# Tuning a nanobody against a pyridoxamine 5'-phosphate oxidase family protein

The target was a pyridoxamine 5'-phosphate oxidase family protein, with this sequence: MKALEFLNKAGVYYLATVDENNQAHVRPLGFVMEYNGKLTFCTSNQKDMFKQLIFNPKVELCCIDQNLNTLRILGEAVFVTSKETQAKALEIMPSLGQMYSVGDGKFEIFSIDKAKVSCCSMSGKKIDAEL

The site spanned helices, strands and loops, and facing it was a 121-residue nanobody that began as: QVQLVESGGGVVQPGRSLRLSCAASGFILRILMMGWYRQAPGKQRELVARIIYTRNQINYADSVKGRFTISRDNSKNTMYLQMNSLKPEDTAVYYCAAIILTRSGKIEDHWGQGTQVTVSS

Folding the sequences together gives this model.
């Protein structure tokens, strides 16, 4: 099973981050793409999530499908913001253009590096998953 | 109180160089990110270059790659922008921005007041 296909089918997935006080935070994300072989997401540099990610890059992403299989992705956020990545994100999801534009100084693109992917069924059986 | 002070702006001919400096001062525990933004009249503010200190990662706008170099001196909490091969389209107010972990344990955004760079023949 490819993680990108799982995420796209689920449509919503949750990213956990850690703040400067070691407090966990989580929020839903709705955009994902592949960039240079890595799962790649977006945010605004005005959000608390961005500040948390530049403070501590360690993340976990969690998502369930209609059968309640749970996909988990552990890794480290690396910002890859550029005209190229911003343009690709807007091409894939034009509705982002309501909030962002290429070169607007706010639109940030990040990949998960050193990703470890796992998937489990409701019964706890491991399901093979890969990037 | 954290303060950012820019310096080094001025008027130069096309093809020449300028070096901008931004000194951060105050009760700073850790600089997380520093960067340069610019805003030309009638245009939206845009990122020029930045350093994410926690990852030693540098990003440049495509329009300045190969001409501008960002660097830092951690002993002075100072960031620099070496601007070579300047063009009229580089004319803007240049702002230093930082994300700082203060000694009180808060993460804060800070901006300098800006320094004018004018490139004209």
């Amino acid at each position: 099973m490819k993680a990108l296909e799982f995420l796209n089918k689920a449509g919503v997935y949750y990213l956990a981050t850690v703040d400067e006080n070691n407090q966990a935070h989580v929020r839903p994300l709705g955009f994902v793409m592949e960039y240079n072989g890595k799962l790649t997401f977006c945010t605004s540099n005005q959000k608390d999530m961005f500040k948390q990610l530049i403070f501590n890059p360690k993340v976990e992403l969690c998502c369930i499908d209609q059968n309640l299989n749970t996909l988990r992705i552990l890794g480290e956020a690396v910002f890859v913001t550029s005209k190229e990545t911003q343009a690709k994100a807007l091409e894939i999801m034009p509705s982002l253009g309501q909030m962002y534009s290429v070169g607007d100084g706010k639109f940030e693109i990040f990949s998960i590096d050193k990703a470890k992917v796992s998937c489990c069924s409701m019964s706890g059986k491991k399901i093979d998953a890969e990037l | 109180q954290v303060q950012l002070v820019e310096s080094g702006g001025g008027v130069v001919q096309p093809g020449r160089s300028l070096r901008l400096s931004c000194a951060a001062s105050g009760f700073i525990l850790r600089i997380l990110m520093m960067g340069w933004y610019r805003q030309a009249p009638g245009k939206q503010r845009e990122l020029v270059a930045r350093i994410i200190y926690t990852r030693n990662q540098i990003n440049y706008a495509d329009s300045v790659k190969g001409r501008f170099t960002i660097s830092r001196d951690n002993s002075k909490n100072t960031m620099y922008l070496q601007m070579n091969s300047l063009k009229p389209e580089d004319t803007a107010v240049y702002y230093c921005a930082a994300i700082i972990l203060t000694r009180s344990g808060k993460i804060e955004d800070h901006w300098g007041q800006g320094t004018q760079v004018t490139v004209s023949s």

On the target, Phe50, Ile54 and Phe55 formed a hydrophobic helical patch beside Lys51. Strands contributed Ala77, Phe79 and Glu108, while loops supplied Glu20 and Pro57. The nanobody met them mainly through its variable loops, CDR1, CDR2 and CDR3. Numbering is sequential along each chain and follows no antibody scheme.

All structures and binding effects described here were computed, and none was measured. Each round mutated the baseline, meaning the best design up to that point.

## Round 1: Thr54→Ile and Arg55→Ile

In the binder's CDR2, Thr54 hydrogen-bonded to the backbone of target Ile54. Its neighbour Arg55 bonded to the backbone of target Ala77 and rested against target Pro57. Predicted binding was essentially unchanged, so the baseline stayed.

Both isoleucines touched target Pro57, and the one at position 54 also reached target Phe55. New hydrophobic contact may have offset the missing hydrogen bonds and some packing lost elsewhere.

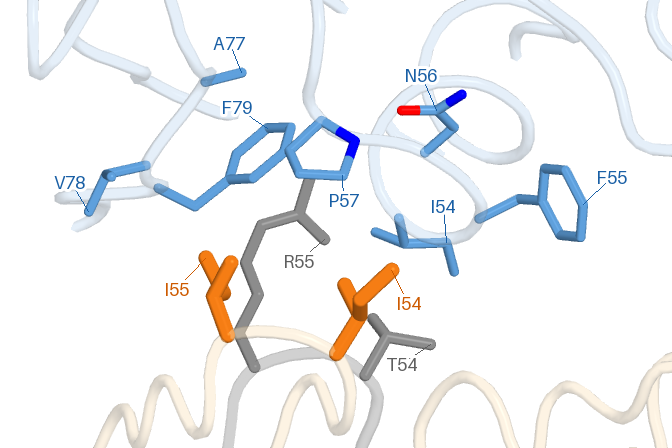
Thr54→Ile and Arg55→Ile near target Ile54, Phe55, Pro57 and Ala77, with old side chains gray, new ones orange and target residues blue. In every panel, a dashed line is a polar contact in that particular model; the text goes by what most predictions agree on, which may be fewer bonds.

## Round 2: Arg50→Ile and Arg55→Leu

Binder Arg50, also in CDR2, formed a salt bridge with target Glu108, while Arg55 contacted target Pro57 and Ala77. The variant scored far below the baseline.

It could not be placed reliably on the target. Since position 55 had just tolerated a similar side chain, the missing salt bridge was the likelier cause.

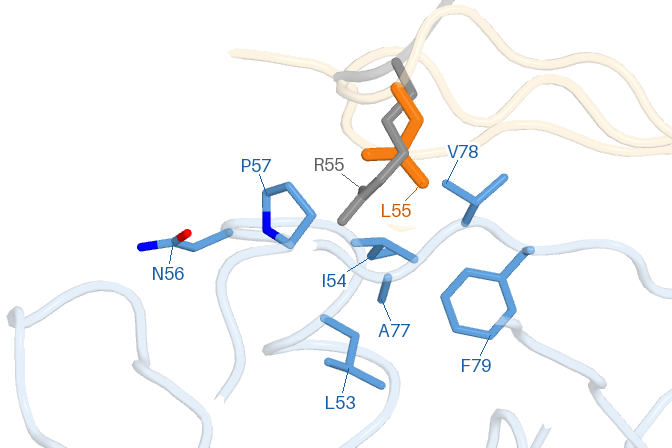
Arg55→Leu beside target Pro57, Ala77 and Phe79.

## Round 3: Met33→Leu

Met33, in the binder's CDR1, lay against target Phe50. With leucine there, the design scored about level with the baseline and was not kept.

Leu33 touched target Phe50 and Ile54, while binder Arg55 lost its bond to target Ala77. Either medium-sized hydrophobic residue appeared to suit this spot.

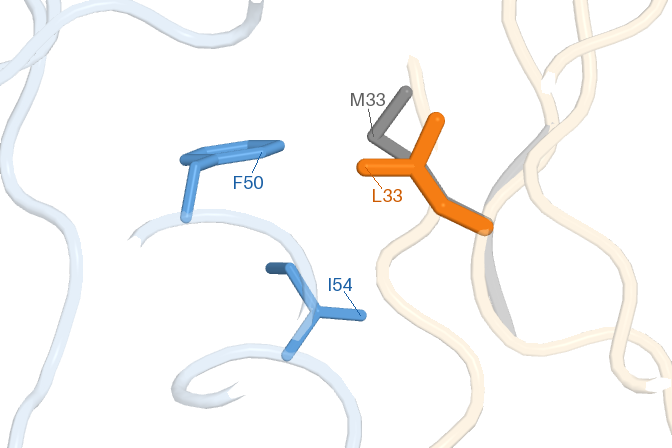
Met33→Leu next to target Phe50 and Ile54.

## Round 4: Arg50→Phe and Thr54→Tyr

Aromatic rings replaced binder Arg50, the partner of target Glu108, and binder Thr54, which bonded to the backbone of target Ile54. The result was a large predicted loss.

No dependable binding geometry emerged. Phenylalanine cannot form a salt bridge, which may have been reason enough, although the bulky tyrosine could have contributed.

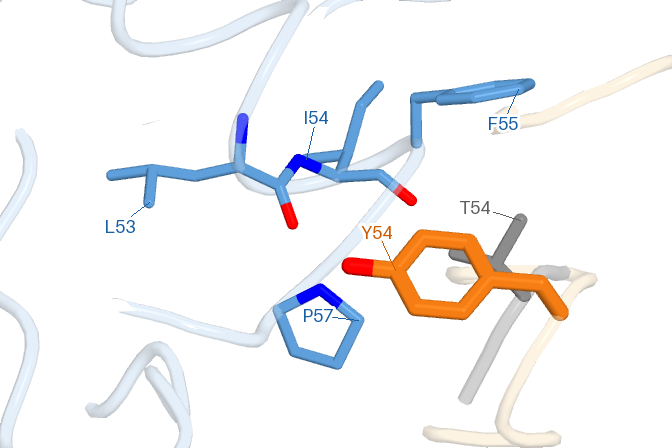
Thr54→Tyr near target Ile54, Phe55 and Pro57, with the variant laid onto the earlier design's pose.

## Round 5: Ile99→Tyr and Lys106→His

In the binder's CDR3, Ile99 sat against target Phe50 and Ile54, whereas Lys106 only grazed target Glu20. Predicted binding was weaker, and the pair was dropped.

The binder's placement became uncertain. A tyrosine ring may have crowded the helical patch, but its effect could not be separated from the histidine's.

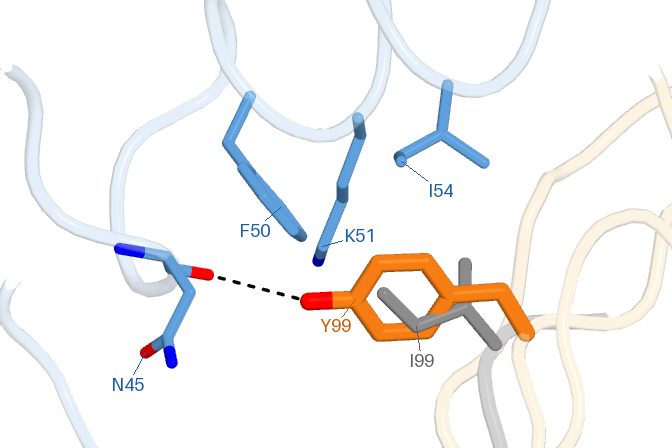
Ile99→Tyr among target Asn45, Phe50, Lys51 and Ile54.

## Round 6: Arg55→Met and Asp109→Glu

Binder Arg55 met target Pro57 and Ala77, and Asp109 in CDR3 made a salt bridge with target Lys51. The mutations made little difference to predicted binding and were not adopted.

Met55 settled against target Phe79, while Glu109 kept only marginal contact with target Lys51. Either that salt bridge mattered little, or the new packing compensated.

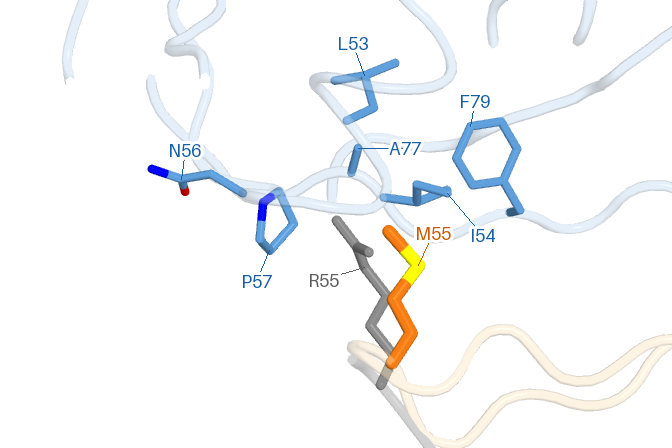
Arg55→Met near target Pro57, Ala77 and Phe79.

## Round 7: Arg50→Gly and Arg55→Lys

Glycine replaced the binder arginine paired with target Glu108, and lysine replaced the one touching target Pro57 and Ala77. This variant was predicted to bind far more weakly.

The modelled complex was too uncertain to read. Lysine preserved the charge at position 55, so suspicion again fell on position 50.

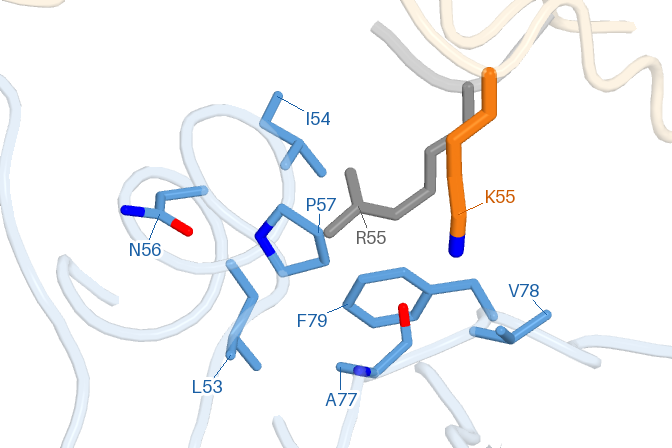
Arg55→Lys beside target Pro57 and Ala77, with the variant superimposed on the earlier design's pose.

## Round 8: Arg50→Leu

Here binder Arg50, with its salt bridge to target Glu108, was mutated alone. Leucine was predicted to impair binding severely.

The nanobody had no well-defined position on the target. This round isolated what the paired mutations had suggested. Isoleucine, phenylalanine, glycine and leucine differ widely in size and shape, but all lack arginine's positive charge, which probably anchored the interface.

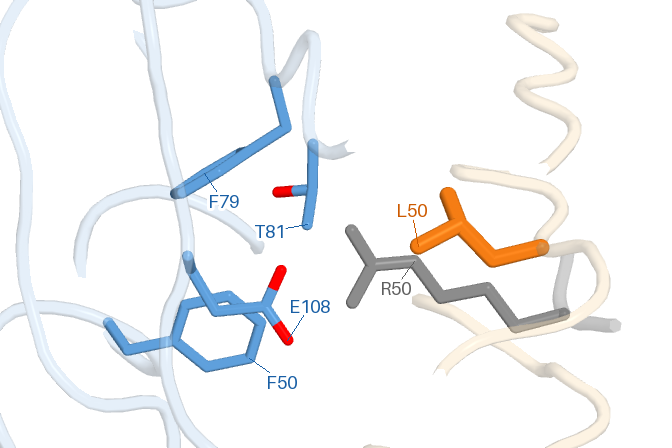
Arg50→Leu with target Glu108, Phe50, Phe79 and Thr81.

## Round 9: Arg55→Ser and Asn59→His

Binder Arg55 contacted target Pro57 and Ala77, while Asn59, further along CDR2, brushed target Phe79 and Thr81. There was no clear predicted gain or loss, and the starting design remained the baseline.

Ser55 made no lasting contact, and His59 stayed as peripheral as the asparagine. With isoleucine, methionine and serine all tolerated, position 55 seemed to contribute little.

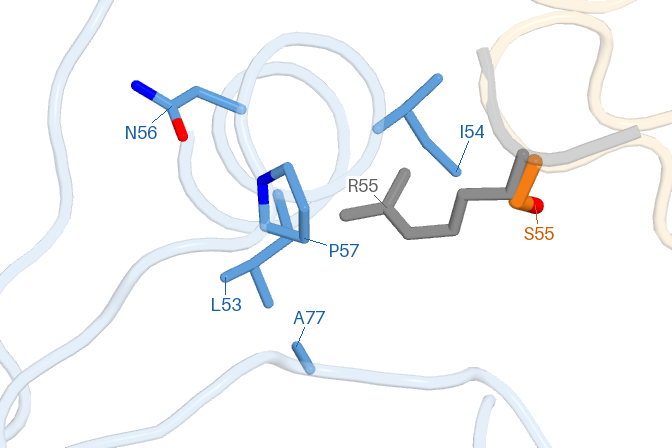
Arg55→Ser near target Ile54, Pro57 and Ala77.

## Round 10: Leu32→Tyr

Leu32, in the binder's CDR1, nestled against target Ile54 and Phe55. Predicted binding was much weaker with tyrosine.

No trustworthy pose was available to show why. The larger, more rigid side chain probably fitted the helix poorly, or carried its hydroxyl into nonpolar surroundings.

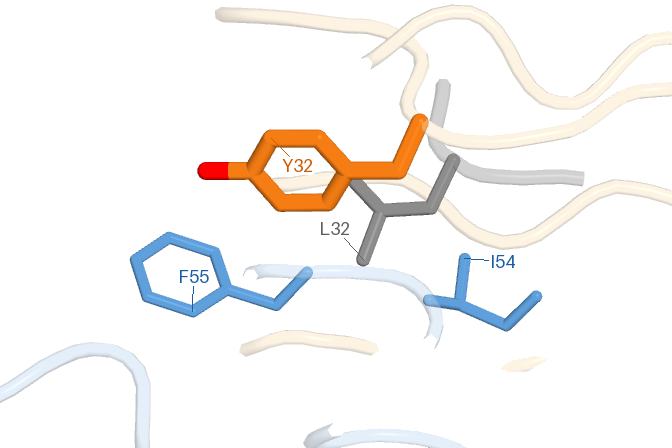
Leu32→Tyr beside target Ile54 and Phe55.

## Round 11: Gly105→Arg

The binder's Gly105, in CDR3, made only glancing contact with target Glu20 and Asn21. Arginine was predicted to improve binding, and this variant became the baseline.

Arg105 hydrogen-bonded to the backbone of target Glu20. Although the opposite charges might suggest a salt bridge, the modelled partner was the main chain. The gain likely came from a long hydrogen-bond donor reaching a loop that glycine had scarcely engaged.

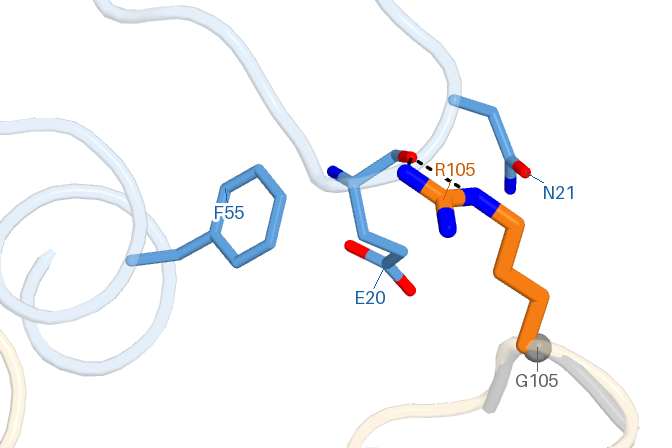
Gly105→Arg near target Glu20, Asn21 and Phe55.

## Round 12: Ile52→Lys and Ile99→Phe

In the new baseline, Ile52 of CDR2 touched target Ile54 and Phe79, and Ile99 of CDR3 touched target Phe50, Lys51 and Ile54. Together the mutations brought a large predicted loss and were discarded.

The complex could not be modelled with confidence. Lysine may have buried a charge among hydrophobic groups, and phenylalanine may have been too bulky, as suspected for tyrosine in round 5.

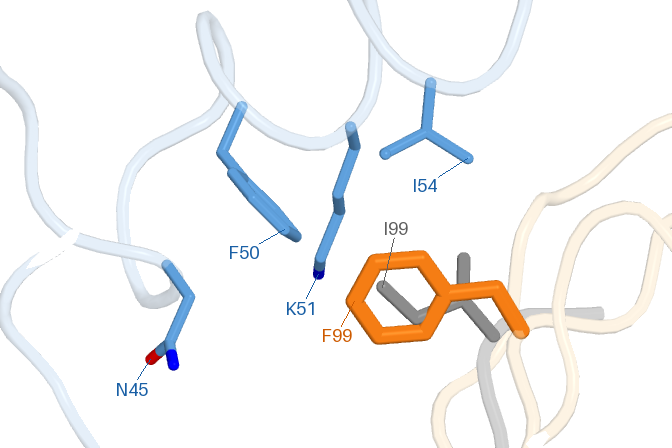
Ile99→Phe among target Asn45, Phe50, Lys51 and Ile54.

## Round 13: Ile99→Leu and Ser104→Gly

Binder Ile99 lay on target Phe50, Lys51 and Ile54, while Ser104, also in CDR3, had no persistent target contact. The variant scored above the baseline, and both mutations were carried forward with Arg105.

Leu99 retained contact with target Lys51 and Ile54, and Gly104 found no steady partner. Elsewhere, binder Arg55 gained bonds to the backbone of target Leu53 and Ile54, while binder Leu32 lost its packing against that isoleucine. Leucine's different branching or glycine's flexibility may have let the interface resettle, but neither could be credited alone.

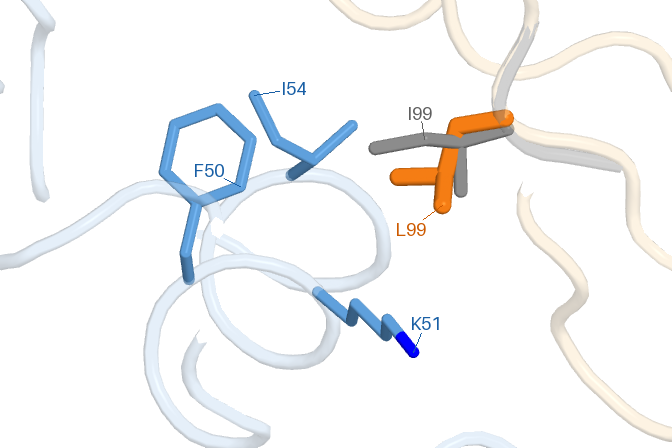
Ile99→Leu next to target Phe50, Lys51 and Ile54.

## Round 14: Leu29→Lys and Asn59→Gln

Neither Leu29 in CDR1 nor Asn59 in CDR2 consistently touched the target in this baseline. The mutated nanobody was predicted to bind more tightly and took over as the baseline.

Gln59 hydrogen-bonded to the backbone of target Phe79, and binder Arg55 exchanged its recently gained backbone bonds for a salt bridge with target Glu76. Glutamine's extra methylene plausibly brought its amide within reach of the strand. Lys29 made no stable contact, though an indirect contribution remained possible.

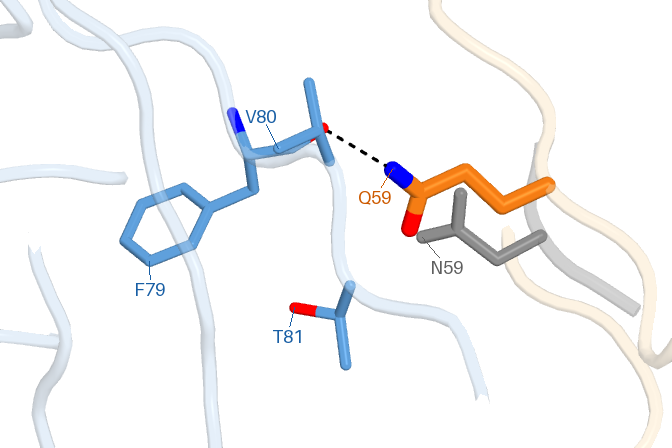
Asn59→Gln alongside target Phe79, Val80 and Thr81.

## Round 15: Gln57→Leu and Gln59→Asn

Both of these CDR2 glutamines bonded to the backbone of target Phe79. With them replaced, the design scored far below the baseline and was set aside.

Leu57 only skimmed target Phe79, Asn59 had no steady contact, and binder Arg55 lost its salt bridge to target Glu76. Framework residues Tyr37 and Asp62 gained contact with target Gly105 and Lys83, respectively, evidently without compensating. Leucine's side chain cannot hydrogen-bond and asparagine was probably too short, so the pair likely loosened the hold on the strand.

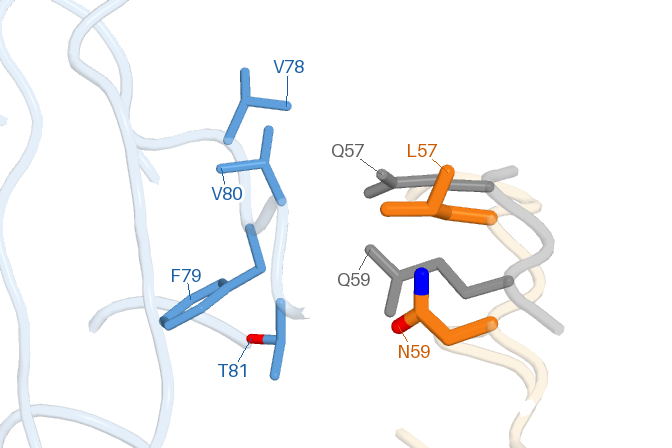
Gln57→Leu and Gln59→Asn beside target Val78, Phe79, Val80 and Thr81.

## The resulting design

The best design overall came from round 14 and carried Leu29→Lys, Asn59→Gln, Ile99→Leu, Ser104→Gly and Gly105→Arg. Its predicted binding was far stronger than the starting design's, and its interface was modelled with confidence.

Its sequence was: QVQLVESGGGVVQPGRSLRLSCAASGFIKRILMMGWYRQAPGKQRELVARIIYTRNQIQYADSVKGRFTISRDNSKNTMYLQMNSLKPEDTAVYYCAALILTRGRKIEDHWGQGTQVTVSS

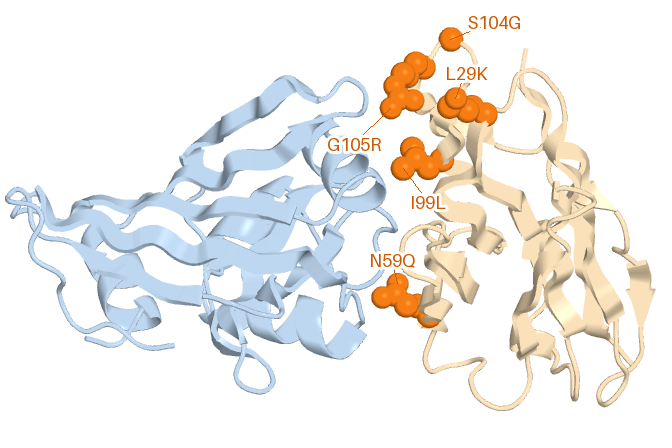
The whole final complex, with the target pale blue, the binder pale orange and side chains that differ from the start as orange spheres.

## What this target wants from a binder

The predictions favored a hydrophobic centre surrounded by well-placed polar groups. The best-supported anchor was binder Arg50, paired with target Glu108. Glutamines at binder positions 57 and 59 suited the backbone of target Phe79, and arginine at 105 suited the backbone of target Glu20.

Over target Phe50, Ile54 and Phe55, the predictions favored medium-sized, nonaromatic hydrophobic residues on the binder: Leu32, methionine or leucine at 33, Ile52 and Leu99, the last tested only together with Gly104. Binder position 55 was permissive despite its contacts.

They argued against removing the charge at binder position 50 or placing tyrosine at 32. On the less direct evidence of paired mutations, they also disfavored aromatic rings at 99, lysine at 52, and giving up the glutamines at 57 and 59.